User: The target is the PpiC domain of the foldase PrsA from Streptococcus agalactiae serotype V. Its site comprises two strands, their connecting loop and the start of a nearby helix. The binder is an antibody Fv.

Target sequence: TPETSVQVIKLDAEDKAKSVLKDVKADGADFAKIAKEKTTATDKKVEYKFDSAGTTLPKEVMSAAFKLDKNGVSDVVSTVDSTTYKTSYYIIKVTD

Starting design: VH: EVQLQQSGPELVKPGASVKMSCKASGYGASVNHMNWVKQSHGKSLEWIGRIIANHGIVFYNQKFKGKATLTVDKSSRTAHMELRSLTSADSALYFCVRGGRESDNYFAYWGQGTTVTVSS VL: DILLTQSPAILSVSPGERVSFSCRASQSIGNNLHWYQQRTNGSPRLVIKYASTLESGIPSRFSGSGSGTDFTLSINSVESEDIADYYCQQDLKGPVTFGGGTKLEIK

Modelled complex:
Amino acid sequence: TPETSVQVIKLDAEDKAKSVLKDVKADGADFAKIAKEKTTATDKKVEYKFDSAGTTLPKEVMSAAFKLDKNGVSDVVSTVDSTTYKTSYYIIKVTD
Amino acid sequence: EVQLQQSGPELVKPGASVKMSCKASGYGASVNHMNWVKQSHGKSLEWIGRIIANHGIVFYNQKFKGKATLTVDKSSRTAHMELRSLTSADSALYFCVRGGRESDNYFAYWGQGTTVTVSS
Amino acid sequence: DILLTQSPAILSVSPGERVSFSCRASQSIGNNLHWYQQRTNGSPRLVIKYASTLESGIPSRFSGSGSGTDFTLSINSVESEDIADYYCQQDLKGPVTFGGGTKLEIK
């Protein structure tokens, strides 16, 4: 079964996410390094593997990843938690 | 610093509707996420709801569902709340509120409040 | 809904005394509790976030403690400007809820 490998940056503010997006799309940017420095994920996890059957990542994040080619970087993807009513922001790179 | 300026006091008859506004200004101001809080005579605070405009989502306290409608006009950086079918129980002070980070649910920024008085 | 119970309803103290405000949650909320001050004719003002983190611009005489279900706001030497109502608020689960408030008076 094919798997997709991704790097993910989780952020807690839209303006921060837009700033980080600019950084990771700059020429010569090291996505993995920026992700490790900037992510607000509690476990600081950056690397994920998944297939179309699912993963621990939000559906919106997985959907954005499936639209990218290898080495593609998404725009900012946001999700809303229906329990806390909080918004989280994500930037994704497909690494395969 | 974000500042929230609310529209002026409203004196209205029972059964009417009122629509109040909350304009965000200052460095980094945004209305994409806005909350509203009711303060009644006994000084009790009740959260009414939260609008997340980019997602088209409004979370309402069940007590205010059908009573309150939250909207946002991004071009003017103004949030609105409409209260319908007003009764004397709706007479209160209403605040728009926002987190320090916009998506937060602790409230660093409070408007000055809009007083609604429902008189027969 | 998560219920927050504040006690007592009124605290009366002399200037310079230490005062503590109690807030109890109906279920564990971790550190997801925030404290507000509201002076007469004013809007509420954030004092403490996440149980113990002092908000910028708030005097150091204010502190917060607790986790889970039992939380305390303290002022270690009360000043006349501290006369206000104090509210706790949780944001672990929607709907967002507030405590009933505690009024601080000076004798």

How do they meet?

Advisor: Binder residues carry H: or L: for heavy or light chain, numbered sequentially along each; target residues have no prefix. CDR-H2 covers Val80 and Tyr85, CDR-L3 meets Thr83 and Lys86, and CDR-H3 reaches toward Asp12 and Glu14. All structures and binding outcomes here are computed predictions, not measurements.

User: H:Ile57 rests against Val80. Would H:Ile57Phe bind better or worse than the starting design?

Advisor: Worse, by prediction, so the start remains the incumbent. The ring still meets Val80, and CDR-H3 gains contacts with Tyr89 and Asp12, so the contacts don't explain the decline.

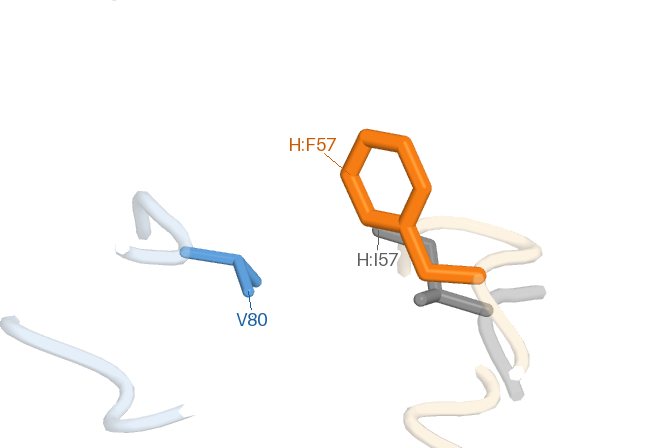
H:Ile57Phe beside Val80, with the old side chain gray, the new one orange and the target blue. Dashes in these pictures mark polar contacts in a single prediction; a bond that most other predictions lack is treated as absent in the text.

User: H:His55 hydrogen-bonds to Ser78 and lies along Ser78 to Val80; H:Phe59 covers Val80, Ser82 and Tyr85. Does H:His55Asn + H:Phe59Leu improve or worsen binding?

Advisor: It greatly worsens predicted binding, leaving no reliable pose. Both rings give way to smaller side chains, which probably costs packing, but this trial cannot apportion blame.

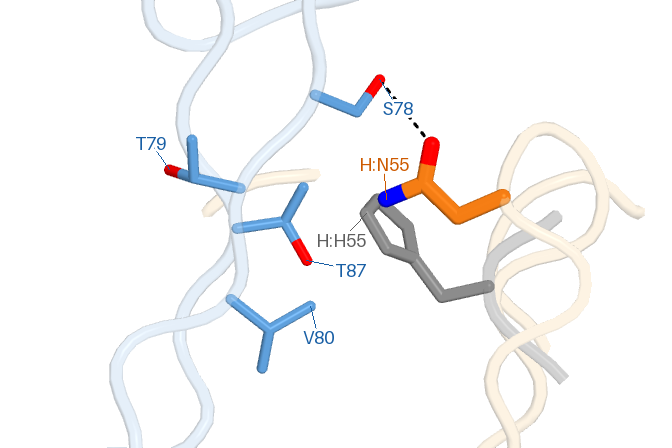
H:His55Asn with Ser78, Thr79, Val80 and Thr87.

User: L:Gly94 shares a backbone hydrogen bond with Thr83. What's the verdict on H:Phe59Gly + L:Gly94Asn?

Advisor: Unfavourable, with far weaker binding expected and no dependable placement. Removing the ring, crowding the glycine's position, or both could be responsible.

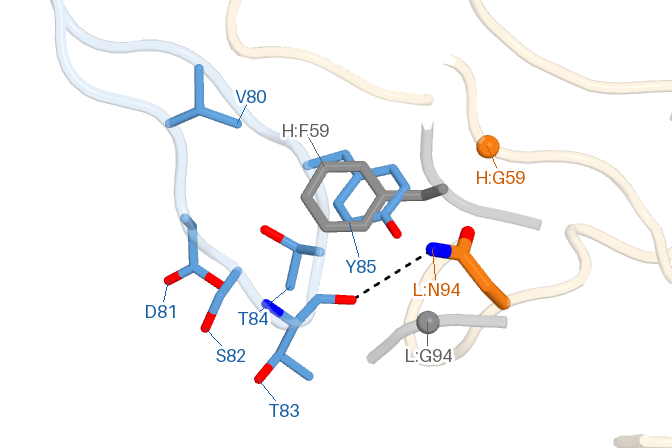
H:Phe59Gly + L:Gly94Asn with the target from Val80 to Tyr85.

User: L:Tyr50 in CDR-L2 grazes Lys86. Would L:Tyr50Asp bind better or worse than the incumbent?

Advisor: Neither; the prediction is about the same, and it isn't kept. Aspartate finds no stable contact, even with the oppositely charged lysine, suggesting a peripheral position.

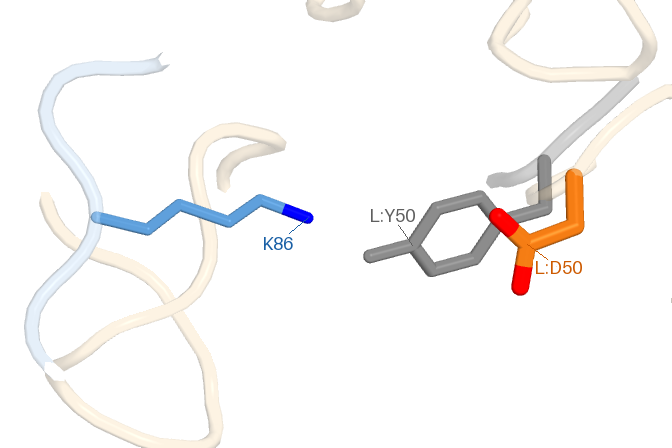
L:Tyr50Asp with Lys86.

User: Can you tell me whether H:Phe59Tyr, at the ring covering Val80, Ser82 and Tyr85, improves or worsens binding?

Advisor: Neither; it looks neutral in the model, so the incumbent stays. Tyrosine covers the same residues, although H:Asn105 stops packing against Lys86. Keeping the aromatic ring probably preserves the fit.

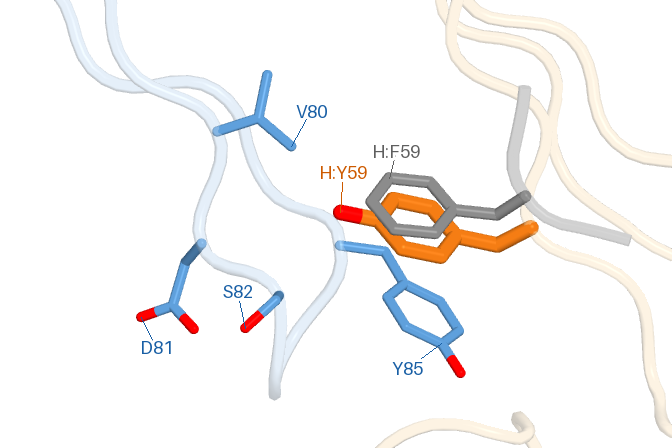
H:Phe59Tyr with Val80, Asp81, Ser82 and Tyr85.

User: What's the verdict on L:Gly94Asp, where the backbone bonds to Thr83?

Advisor: Unfavourable: computed binding is far weaker, with no trustworthy pose. A close backbone approach may leave no room for a side chain, or may need a conformation that glycine adopts most easily.

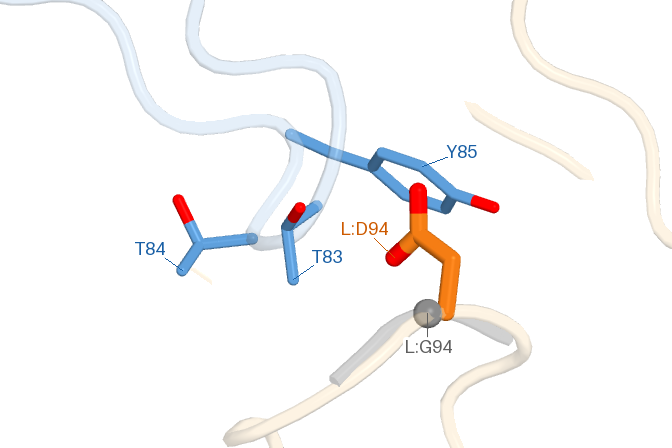
L:Gly94Asp laid onto the earlier design's pose, with Thr83, Thr84 and Tyr85.

User: H:Ile52 in CDR-H2 also touches Val80. Would H:Ile52Leu bind better or worse?

Advisor: Far worse, the model predicts, and its placement is uncertain. These side chains match in size and are both hydrophobic, so shape probably matters: isoleucine branches at the beta carbon, leucine farther out.

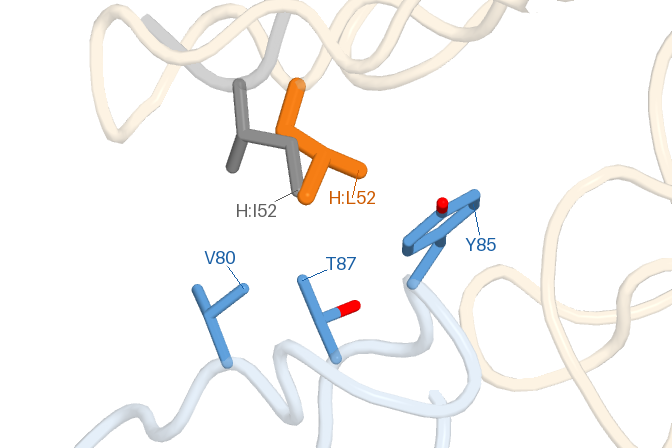
H:Ile52Leu with Val80, Tyr85 and Thr87.

User: Does H:Phe59Ile, over Val80, Ser82 and Tyr85, improve or worsen binding?

Advisor: It sharply worsens predicted binding, and no convincing complex emerges. Hydrophobicity alone seems insufficient; this patch appears to need a broad, flat ring.

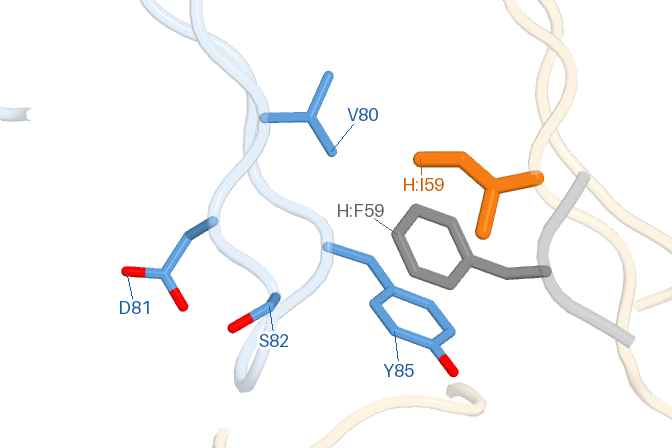
H:Phe59Ile with Val80, Asp81, Ser82 and Tyr85.

User: L:Leu92 in CDR-L3 only brushes Thr84. What's the verdict on L:Leu92Ile?

Advisor: Neutral. Modelled binding is essentially unchanged, and leucine stays. Isoleucine skims Thr83 and Thr84, probably too lightly to matter. CDR-H3 gains contacts with Asp12 and Glu14 without evident benefit.

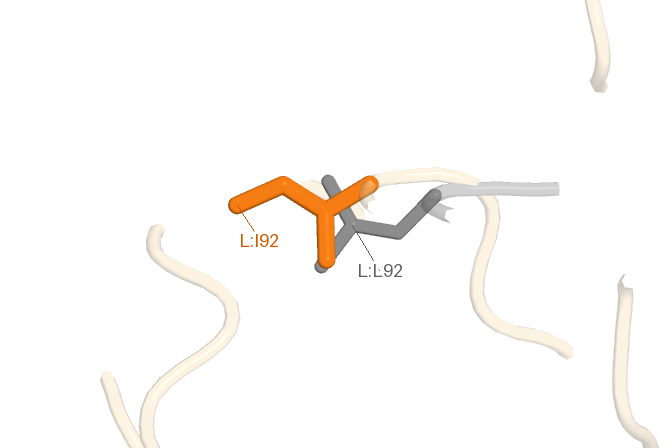
Close-up of L:Leu92Ile.

User: Would H:Phe59Glu, facing Val80, Ser82 and Tyr85, bind better or worse than the incumbent?

Advisor: Far worse in the prediction, with no credible pose. Glutamate removes the ring and puts a charge against a largely nonpolar patch, where shedding water is probably costly.

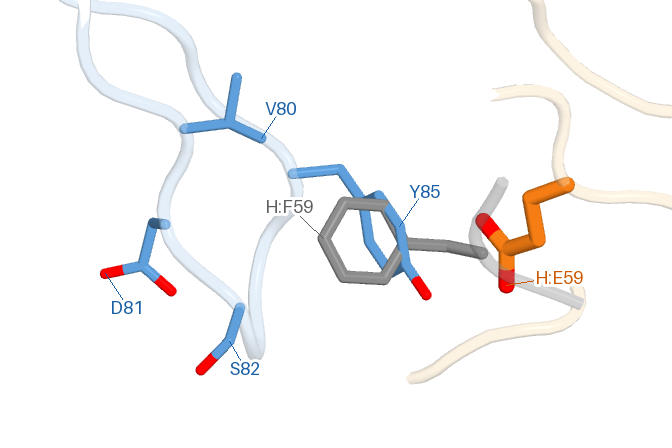
H:Phe59Glu with Val80, Asp81, Ser82 and Tyr85.

User: H:Arg50 in CDR-H2 hydrogen-bonds to the Tyr85 backbone, and H:Glu102 in CDR-H3 sits near the likewise negative Glu14. Does H:Arg50Tyr + H:Glu102Gln improve or worsen binding?

Advisor: Neither; the pair is predicted to be neutral and isn't kept. H:Tyr50 leans on Tyr85, while H:Gln102 touches and hydrogen-bonds to Glu14. However, H:His33 loses its bond to Thr87, and H:Asn105 its packing against Lys86. Relief of repulsion may be offset by the lost contacts.

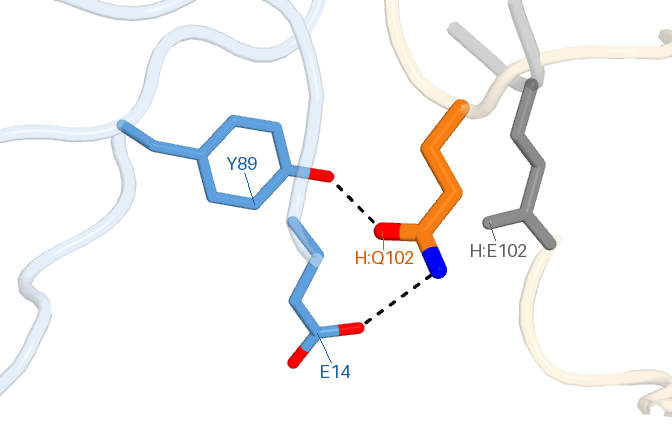
H:Glu102Gln with Glu14 and Tyr89.

User: H:His33 in CDR-H1 bonds to Thr87, and H:Arg101 in CDR-H3 hardly reaches Ala13. What's the verdict on H:His33Gln + H:Arg101Tyr?

Advisor: Neutral. Expected binding is about the same, so the start is still the incumbent. Glutamine preserves the Thr87 bond, and tyrosine lies against Ala13, Asp15 and Lys16. Either that packing adds little or the mutations offset each other.

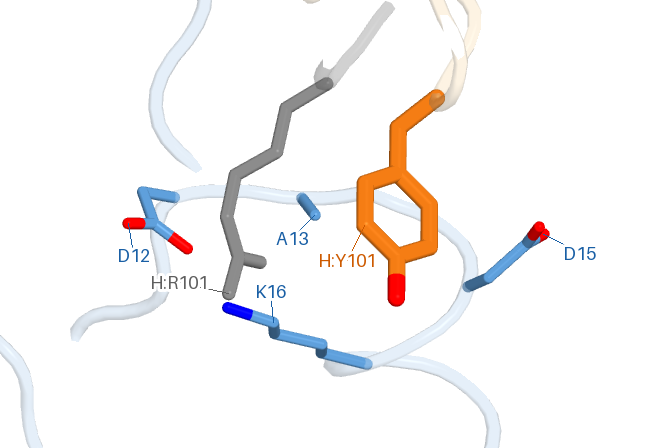
H:Arg101Tyr with Asp12, Ala13, Asp15 and Lys16.

User: With H:Ile52 against Val80 and H:Glu102 near Glu14, would H:Ile52Val + H:Glu102Asp bind better or worse?

Advisor: Better, by prediction, and this becomes the incumbent. Valine keeps the Val80 contact and, unlike leucine, the beta branch. H:Asp102 nestles against Ala13 and Tyr89 and hydrogen-bonds to the Glu14 backbone, though the like charges remain close. The shorter acid may fit more snugly, but neither mutation is tested alone.

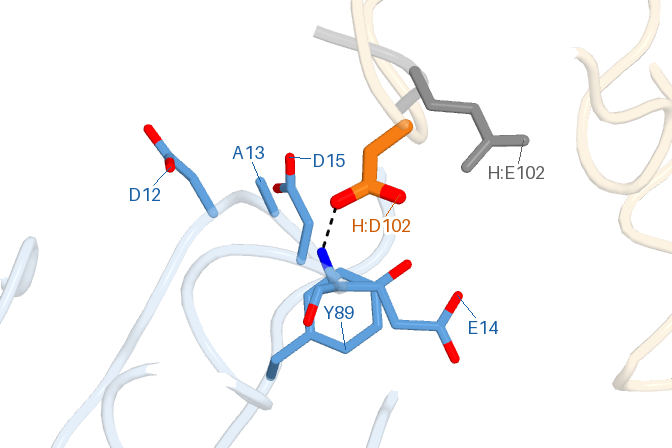
H:Glu102Asp with Asp12 to Asp15 and Tyr89.

User: H:Ser103 in CDR-H3 now lightly touches Lys86 and Thr87, and H:Phe59 covers its usual patch. Does H:Phe59Lys + H:Ser103Gly improve or worsen binding?

Advisor: It severely worsens computed binding, leaving the pose unresolved, and is dropped. Losing the ring would fit the earlier trials, though glycine might also loosen CDR-H3.

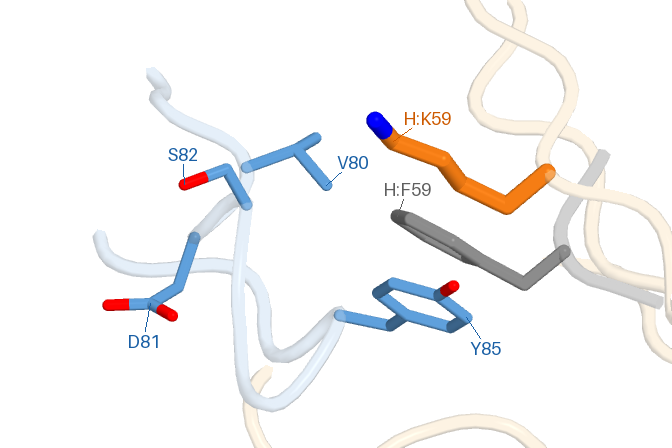
H:Phe59Lys with Val80, Asp81, Ser82 and Tyr85.

User: H:Arg101 has no lasting target contact in the incumbent. What's the verdict on H:Arg101Glu?

Advisor: Favourable: predicted binding improves greatly, and the mutation is kept. Glutamate forms a salt bridge and a backbone-to-backbone hydrogen bond with Lys16. The pose shifts, bringing H:Ser30 and H:Asn32 into hydrogen bonds with Glu14 and separating H:Asp102 from that charge. H:Val52 leaves Val80, and H:Asn105 loses its bond to the Thr84 backbone. Charge matching with Lys16 plausibly encourages the shift, though the gain may come from the whole rearrangement.

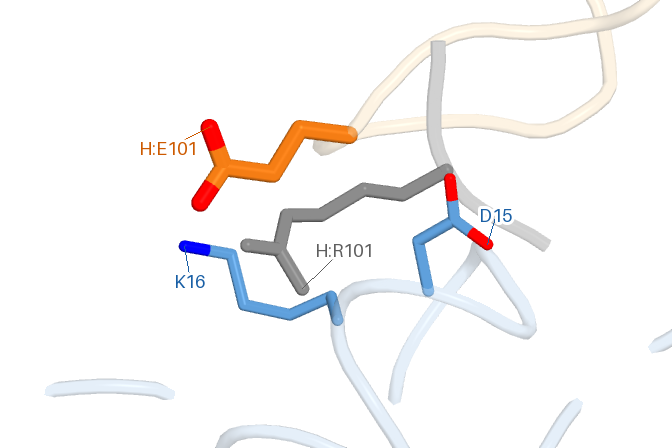
H:Arg101Glu with Asp15 and Lys16, the old binder laid onto the new pose.

User: H:Asp104 in CDR-H3 now hydrogen-bonds to Tyr89 and the backbones of Asp12 and Glu14, and sits against Ala13 and Tyr89. Would H:Asp104Tyr bind better or worse?

Advisor: Better than the incumbent, the model predicts, so it is kept. Tyrosine gives up the Tyr89 hydrogen bond but retains the other contacts, adding packing against Glu14 and a hydrogen bond to Asp15. A large neutral ring probably suits this acidic stretch better than another acid.

Elsewhere, Glu14 trades its bond with H:Ser30 for one with H:Asn54 and loses packing from H:Asn32. L:Gly94 gains a backbone bond to Thr84, and H:Glu101 settles against Asp15 while losing its Lys16 salt bridge.

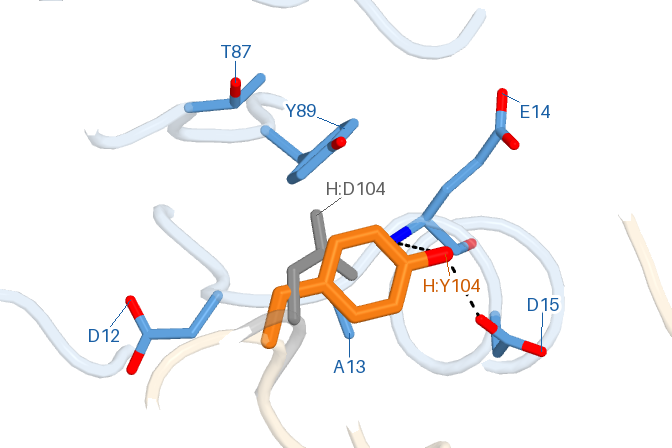
H:Asp104Tyr with Asp12 to Asp15, Thr87 and Tyr89.

User: Which design is best overall?

Advisor: The one carrying H:Ile52Val + H:Arg101Glu + H:Glu102Asp + H:Asp104Tyr. It is predicted to bind far better than the start, with a confidently modelled interface.

Final design: VH: EVQLQQSGPELVKPGASVKMSCKASGYGASVNHMNWVKQSHGKSLEWIGRIVANHGIVFYNQKFKGKATLTVDKSSRTAHMELRSLTSADSALYFCVRGGEDSYNYFAYWGQGTTVTVSS VL: DILLTQSPAILSVSPGERVSFSCRASQSIGNNLHWYQQRTNGSPRLVIKYASTLESGIPSRFSGSGSGTDFTLSINSVESEDIADYYCQQDLKGPVTFGGGTKLEIK

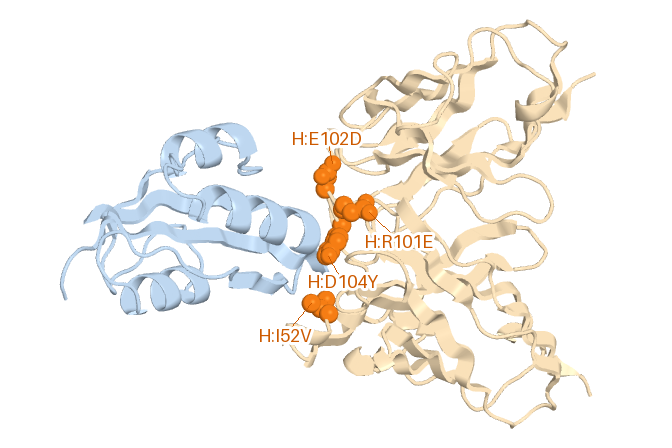
The final complex, with the target pale blue, the binder pale orange and side chains that differ from the start as orange spheres.

User: What does this target want from a binder?

Advisor: Along the strands and loop, the predictions favour an aromatic ring, phenylalanine or tyrosine, at H:59 over Val80, Ser82 and Tyr85. They also favour beta-branched side chains at H:52 and H:57, and glycine at L:94. Around these, H:His55 bonds to Ser78, H:Trp47 and H:Arg50 hold Tyr85, and L:Asp91 pairs with Lys86, though no trial isolates their contributions.

At the helix, they favour glutamate at H:101 and tyrosine at H:104, amid complementary polar partners: in the final model, H:Asp102 pairs with Lys16, H:Arg98 with Asp15, and H:Asn32 and H:Asn54 bond to Glu14.

The changes to avoid, on these predictions, are removing the ring at H:59, or placing leucine at H:52, phenylalanine at H:57 or aspartate at L:94.